# Mutating a nanobody against a Streptomyces STAS domain protein

The target, a STAS domain-containing protein from Streptomyces: MTGEDRTGQVACTRTDDGHSFYRGPGDADVFRQPTGPDGTARVRASGEFDMESVSGLVQALADARDEGATRVMLDLSGVTFGDSTFLNVLIRTHRSGELVLVGDSPRHLRKLFELTGTEHLFRHVRTS

The starting binder, a 112-residue nanobody: EVQLVESGGGLVQAGGSLRLSCVASGITIGGNILAWYRQPPGNERDWVATILDDITLYADSVKGRFTVSRDNAKNTLYLQMNSLEPEDTATYYCWDDQKNIWGQGTLVTVSS

Backbone model:
Amino acid sequence: MTGEDRTGQVACTRTDDGHSFYRGPGDADVFRQPTGPDGTARVRASGEFDMESVSGLVQALADARDEGATRVMLDLSGVTFGDSTFLNVLIRTHRSGELVLVGDSPRHLRKLFELTGTEHLFRHVRTS
Amino acid sequence: EVQLVESGGGLVQAGGSLRLSCVASGITIGGNILAWYRQPPGNERDWVATILDDITLYADSVKGRFTVSRDNAKNTLYLQMNSLEPEDTATYYCWDDQKNIWGQGTLVTVSS
């Protein structure tokens, strides 16, 4: 255990195959693959993301950009809840570089995107 | 109970300006995702603008002419509409994502 959450701090560990795992407060987990030679970082988020729990996702996306990622492919299929803070992170990531949402986003996130007018802001690629 | 109430609509000539207000009661709008929609006569409700913290987003048809903002102390969402055109004629609604509620709407008519 890399430490307890004291103020929403992120515990980050590197797996045997070089991936990074970010555990924020609660069950908000983020898994990041190393940025590939084409500049693509693949990130997968699972759990609930709000103001209290979003820090792992923020750190994972920041780390990807620090590695030189020009494109982030973000899998949201495991996200069970996302609010305004979560959406803010996605929008900021979109504005800072290429963001692609991969896989099937859960219904509640699709509805959030539709109602906020952000559905067409993000590029979506399904993993059929 | 929880309500959103729009005001500020009316008749204005093309090229004119209007400022719409949406006052929230029963909820605190700070930190929420808030949006403006409009429904032209005989048409479906279309997204206009969204505000999320300090982030603002706009439909292409209104970029550069409309500005969304809010005043958390007054629990009020605003839409400043400049350079209005007849195509902007619609009933304008505000929406809050936390409670998934809509206001009753305020009619804007832009005459040529």

The site is largely helical and spans two stretches of the target, Ser84 to Arg95 and Leu112 to Leu121. The binder's CDR2 faces mainly the first, while its framework residues Tyr37 and Trp47, together with Thr50 and Trp95, meet the second around target Leu115 and Thr116. Residues are numbered sequentially along each chain, not by an antibody scheme.

All structures and outcomes here are computed predictions, and none comes from an experiment. Each trial mutates the best design so far and is compared with it.

## Trial 1: Leu52Met/Ile55Phe

In the binder's CDR2, Leu52 packs against target Ser84, Leu87 and Asn88, and Ile55 against target Ile91. With both replaced, predicted affinity is much lower. No reliable binding pose emerges. A longer chain and an aromatic ring may crowd the helix, though their effects cannot be separated.

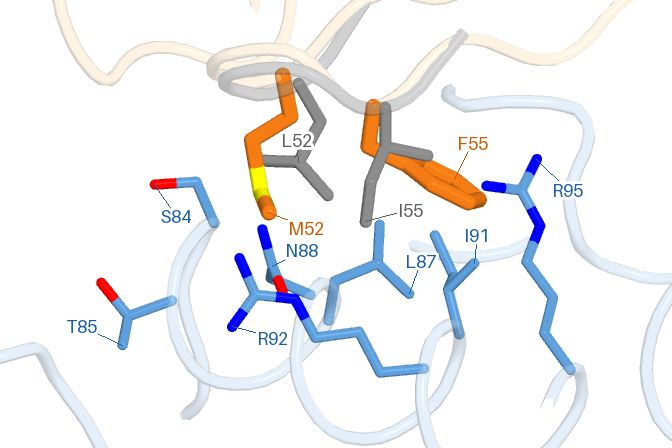
Leu52Met/Ile55Phe laid onto the earlier pose near target Leu87, Asn88 and Ile91, with old side chains gray, new ones orange and target residues blue. Each close-up shows one of several predicted models, with close polar atoms joined by dashes; some don't hold up in repeat predictions, and the text doesn't count them.

## Trial 2: Ile33Trp/Leu52Phe

Binder Ile33, in CDR1, touches target Ser84 and Thr116, bridging the two stretches, while Leu52 lies against the first. Making both aromatic is predicted to impair binding severely. The complex cannot be modelled with confidence, perhaps because the rings need more room than the site offers.

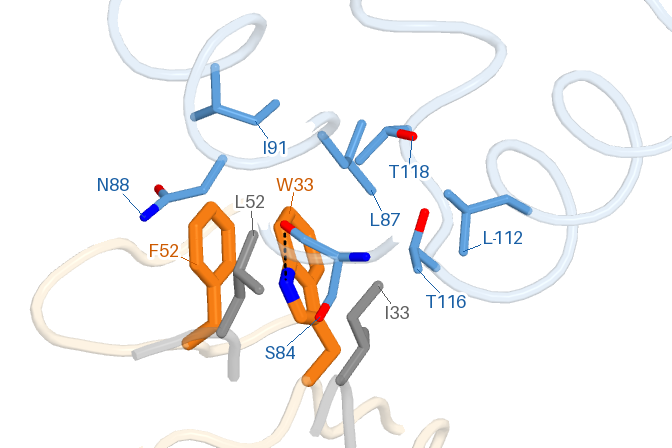
Ile33Trp/Leu52Phe near target Ser84, Leu87 and Thr116.

## Trial 3: Leu57Ser

Binder Leu57, in CDR2, only grazes target Ile91, Arg95, Thr118 and Leu121. Serine here is predicted to be highly damaging, and leaves no dependable pose. Such light contacts hardly explain the loss, but leucine may cover a greasy patch or support its own loop.

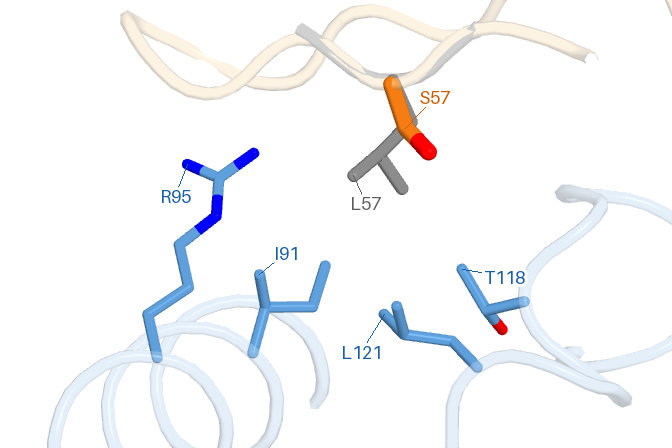
Leu57Ser laid onto the earlier pose near target Ile91, Arg95, Thr118 and Leu121.

## Trial 4: Leu52Arg

Arginine alone replaces the binder leucine that meets target Ser84, Leu87 and Asn88. Predicted affinity is far lower, with no convincing placement of the nanobody. A long, charged side chain probably suits this close, partly nonpolar contact poorly.

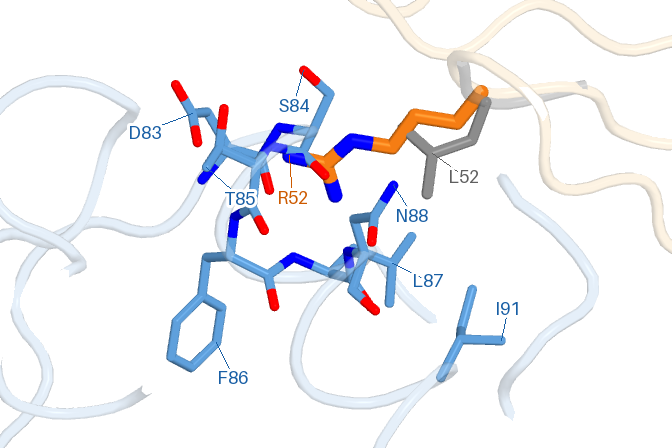
Leu52Arg laid onto the earlier pose near target Ser84, Leu87 and Asn88.

## Trial 5: Gly31Asp/Asp53Lys

The backbone of binder Gly31, in CDR1, hydrogen-bonds to target Ser84, and Asp53, in CDR2, bonds to target Asn88. The pair is predicted to be tolerated, with little net change, and is not kept. Asp31 only brushes Ser84, Lys53 packs against and bonds to target Thr85, and binder Leu52 reaches target Ile91. Gains and losses may roughly cancel.

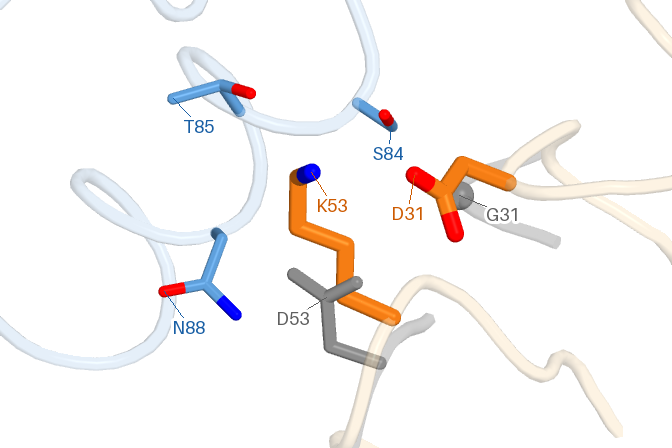
Gly31Asp/Asp53Lys near target Ser84, Thr85 and Asn88.

## Trial 6: Asp53Ile/Asn100Asp

Binder Asp53 hydrogen-bonds to target Asn88, whereas Asn100, in CDR3, has no steady contact. These mutations are predicted to improve binding, and both are carried forward.

Ile53 packs against target Ser84 and Asn88, and binder Asp54 takes over the bond to Asn88. Binder Leu52 gains target Ile91, while Asp100 lightly touches target Leu115. Adding packing without leaving Asn88 unpaired is a plausible benefit, although neither mutation is tested alone.

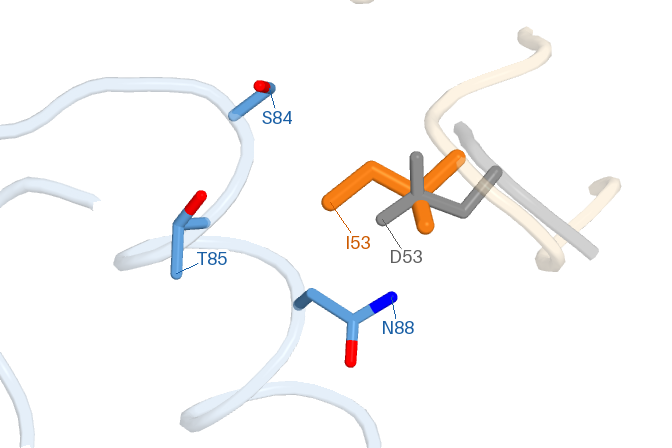
Asp53Ile near target Ser84, Thr85 and Asn88.

## Trial 7: Gly31Asn/Leu52Arg/Asp54Glu

Binder Gly31 bonds to target Ser84, and Leu52 now packs on target Leu87, Asn88 and Ile91. Binder Asp54 bonds to Asn88 and forms a salt bridge with target Arg92. The combination is predicted to be very damaging and yields no trustworthy pose. Arg52 could account for this, given Trial 4, so little is learned about the other two.

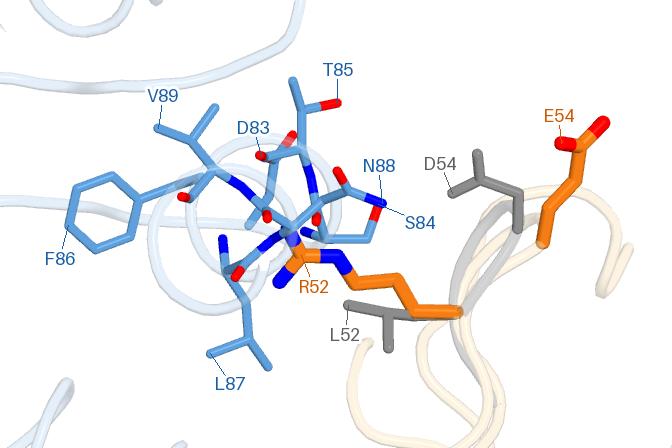
Leu52Arg/Asp54Glu laid onto the earlier pose near target Ser84, Leu87 and Asn88.

## Trial 8: Leu52Phe/Asp54Ile/Leu57Asp

This trial alters three CDR2 residues: Leu52 against the target helix, Asp54 paired with target Asn88 and Arg92, and Leu57 at the edge of target Ile91. Predicted affinity is much lower, and the pose is unresolved. Isoleucine cannot form a salt bridge, phenylalanine adds bulk, and aspartate puts charge beside a nonpolar surface. Any of these might contribute.

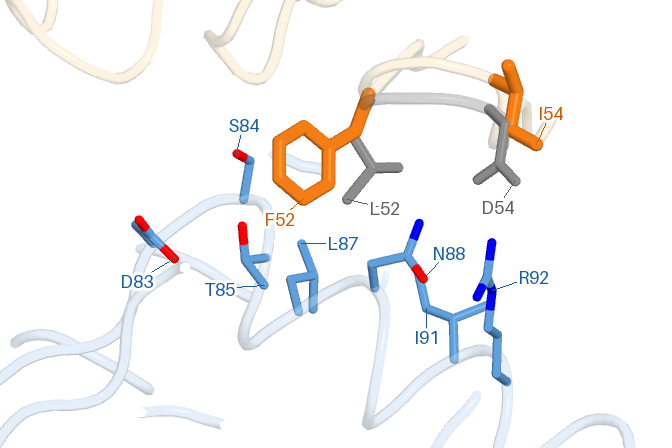
Leu52Phe/Asp54Ile laid onto the earlier pose near target Leu87, Asn88 and Arg92.

## Trial 9: Ala35Pro/Leu52Phe/Ile55Ala

Binder Ala35, at the end of CDR1, just reaches target Leu115, while Leu52 and Ile55 both pack on target Ile91. Changing all three is predicted to impair binding greatly, and no credible complex forms. Phe52 again accompanies a loss, but proline may also distort the strand, and alanine offers Ile91 less surface.

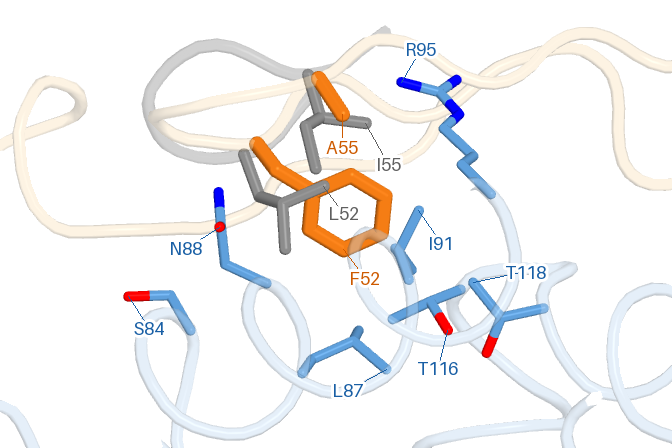
Leu52Phe/Ile55Ala laid onto the earlier pose near target Leu87, Asn88 and Ile91.

## Trial 10: Ile55Pro/Thr56Asn/Leu57Phe

Binder Ile55 rests on target Ile91, Thr56 skims target Arg95, and Leu57 lightly meets both, along with target Thr118. Predicted affinity is far lower for the triple mutant. Its pose is uncertain, so one can only suspect that proline reshapes CDR2 or that phenylalanine fits badly.

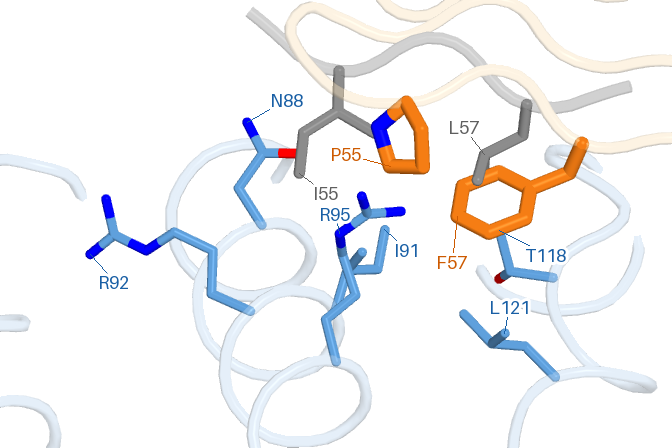
Ile55Pro/Leu57Phe near target Ile91, Arg95 and Thr118.

## Trial 11: Leu52Val

Valine shortens the binder side chain that packs on target Leu87, Asn88 and Ile91. This mutation is predicted to be strongly advantageous, and the variant becomes the best design so far.

Val52 packs against target Ser84, Leu87 and Asn88, and its backbone hydrogen-bonds to Asn88. Binder Ile33 gains target Leu87, and binder Ile55 gains target Arg92. The smaller nonpolar residue probably lets the loops settle closer to the helix, which would also fit the losses seen with methionine, phenylalanine and arginine here.

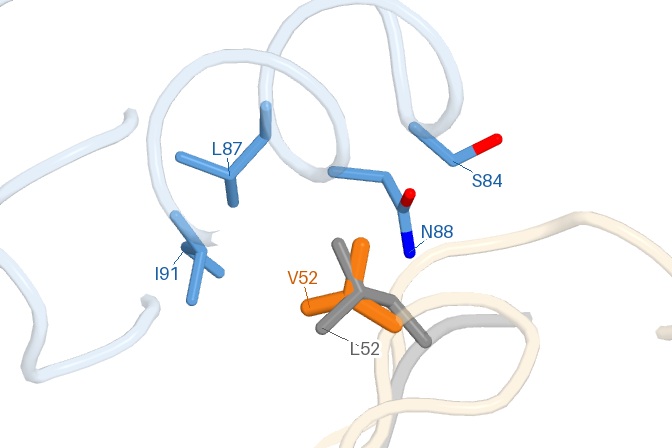
Leu52Val near target Ser84, Leu87, Asn88 and Ile91.

## Trial 12: Ala35Ile

Isoleucine enlarges binder Ala35, which makes only faint contact with target Leu115. The mutation is predicted to impair binding substantially.

Ile35 packs on target Thr116, but the pose shifts. Binder Asp54 gains a salt bridge with target Arg95, and binder Leu57 packs on target Thr118. However, three hydrogen bonds disappear: binder Gly31 to target Ser84, and binder Tyr37 and Trp47 to the backbone of target Glu114 and Thr116, respectively. The extra bulk seems to lever the nanobody off its anchors.

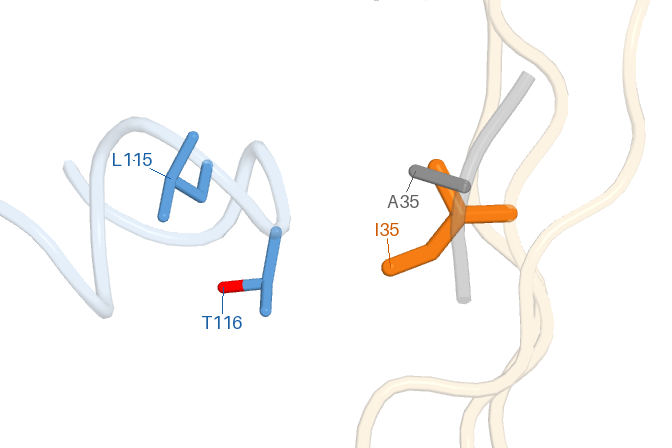
Ala35Ile near target Leu115 and Thr116.

## Trial 13: Asn32Tyr/Thr50Asn

Binder Asn32, in CDR1, grazes target Ser84. Thr50, in CDR2, packs on target Thr116 and hydrogen-bonds to its backbone. Replacing both gives a much lower predicted affinity and no reliable pose. Asparagine may not reproduce threonine's bonding geometry, though the bulky tyrosine could also be responsible.

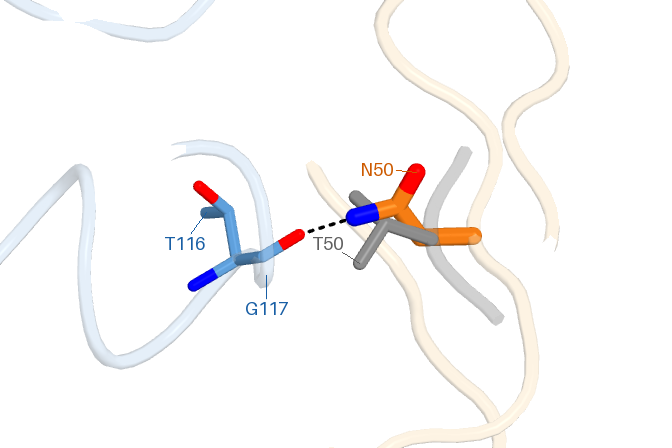
Thr50Asn near target Thr116 and Gly117.

## Trial 14: Ile55Lys/Leu57Tyr

Binder Ile55 now packs against target Ile91 and Arg92, and Leu57 skims target Ile91, Arg95 and Thr118. The substitutions are predicted to be severely damaging, leaving the binding mode undefined. Lysine may be repelled by the target's arginines, and tyrosine may be too large.

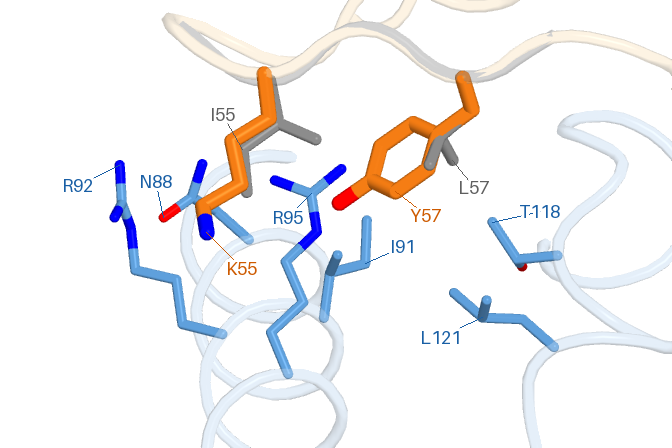
Ile55Lys/Leu57Tyr laid onto the earlier pose near target Ile91, Arg92 and Arg95.

## Trial 15: Leu57Phe/Asp100Gln

Binder Leu57 keeps its light contacts around target Ile91, while Asp100 forms a salt bridge with target Lys111 in the best design so far. Predicted affinity is far lower with this pair, and no pose can be trusted. Neutral glutamine gives up the charge pairing, but the ring at 57 is an equally possible cause.

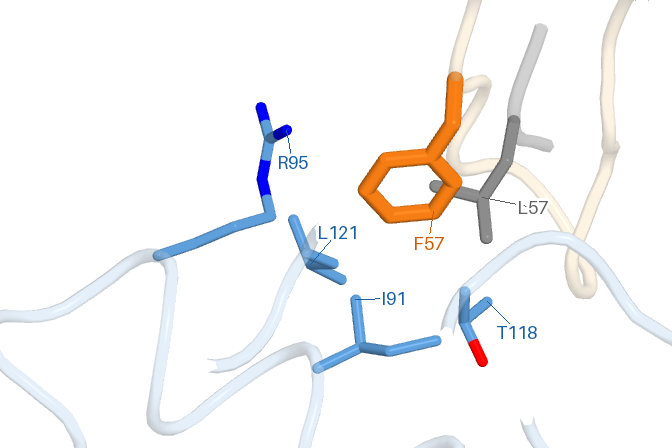
Leu57Phe near target Ile91, Arg95, Thr118 and Leu121.

## Trial 16: Ile53Asn/Leu57Ser

Binder Ile53 packs on target Ser84, Thr85 and Asn88, and Leu57 borders target Ile91. Making both polar is predicted to impair binding heavily, again without a dependable pose. Ser57 alone caused a large loss in Trial 3, so the effect of Asn53 remains unknown.

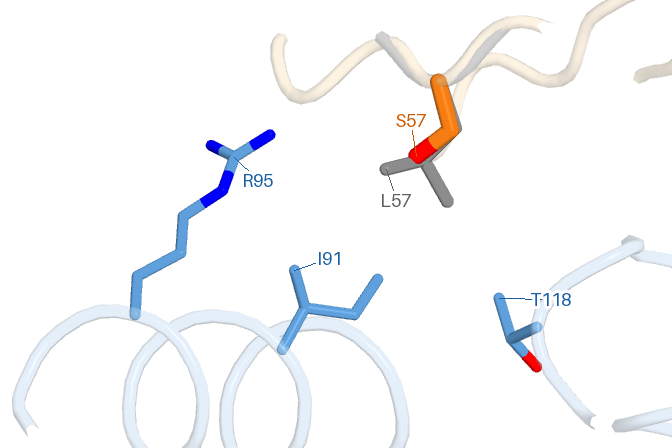
Leu57Ser laid onto the earlier pose near target Ile91, Arg95 and Thr118.

## Trial 17: Gly31Asn/Asn32Asp/Gln98Arg

Binder Gly31 bonds through its backbone to target Ser84, which Asn32 only brushes. Gln98, in CDR3, has no steady contact. Predicted affinity is higher, and all three mutations are kept. Asn31 retains the backbone bond, while neither Asp32 nor Arg98 steadily touches the target. The contacts do not explain the gain.

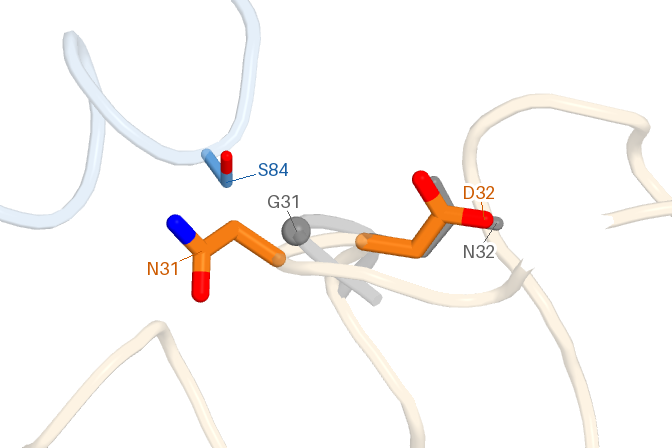
Gly31Asn/Asn32Asp near target Ser84.

## Trial 18: Ile53Ala/Asp97Leu

Binder Ile53 lies against target Ser84 and Asn88, and Asp97, in CDR3, just touches target Leu112. Together these mutations are predicted to be highly damaging.

The pose moves. Leu97 packs on target Ser84, Leu112 and Thr116, while Ala53 merely grazes target Arg95, which binder Asp54 and Ile55 now engage. Binder Asn31 loses its bond to Ser84, and binder Ile33 trades Ser84 and Thr116 for Asn88. Leu97 may displace CDR1, or the shortened residue 53 may let it slide.

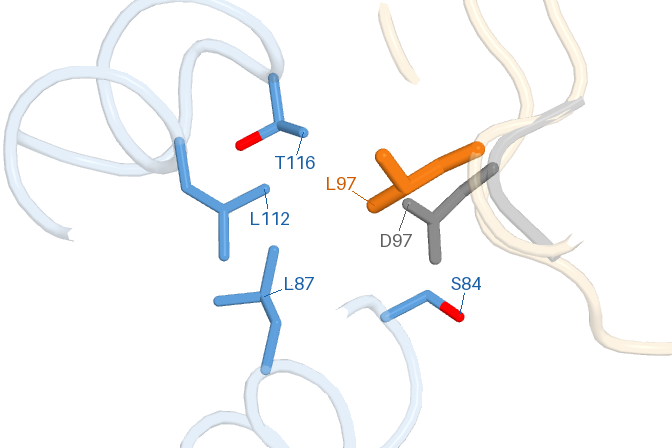
Ile53Ala/Asp97Leu shown at position 97, with the old binder laid onto the new pose near target Ser84, Leu112 and Thr116.

## What this target asks of a binder

The best design overall comes from Trial 17 and carries Gly31Asn/Asn32Asp/Leu52Val/Asp53Ile/Gln98Arg/Asn100Asp. Its interface is modelled with confidence, and its predicted affinity is much higher than that of the starting design.

The final sequence: EVQLVESGGGLVQAGGSLRLSCVASGITIGNDILAWYRQPPGNERDWVATIVIDITLYADSVKGRFTVSRDNAKNTLYLQMNSLEPEDTATYYCWDDRKDIWGQGTLVTVSS

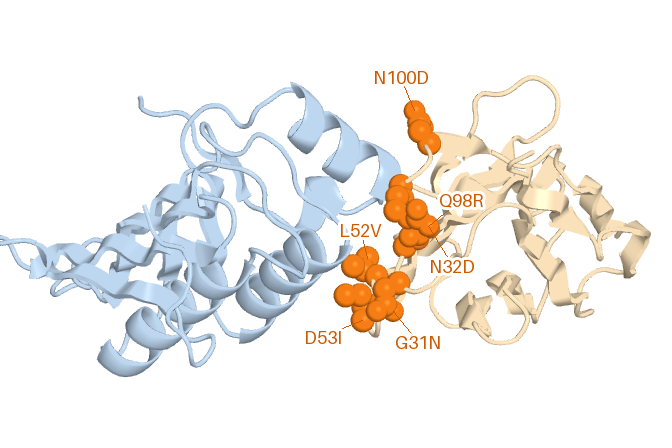
The whole final complex, with the target pale blue, the binder pale orange and side chains that differ from the start as orange spheres.

Against the target helix from Ser84 to Arg92, the predictions favor compact, branched, nonpolar side chains: binder Ile33, Ile53, Ile55 and, most clearly, Val52. Binder Asp54 complements them by pairing with target Asn88 and Arg92, and the backbone of binder residue 31 holds target Ser84.

On the second stretch, they favor keeping binder Tyr37, Trp47 and Thr50, which bond to the target backbone at Leu115 and Thr116, with binder Trp95 packed alongside. Binder position 35 appears to need a small residue. Position 57 is best left as leucine, which packs on target Leu121 in the final model, since every variant replacing it fares much worse.

The predictions argue against long, charged or aromatic residues at binder position 52, and against added bulk that buys a new contact at the cost of the established pose and its hydrogen bonds.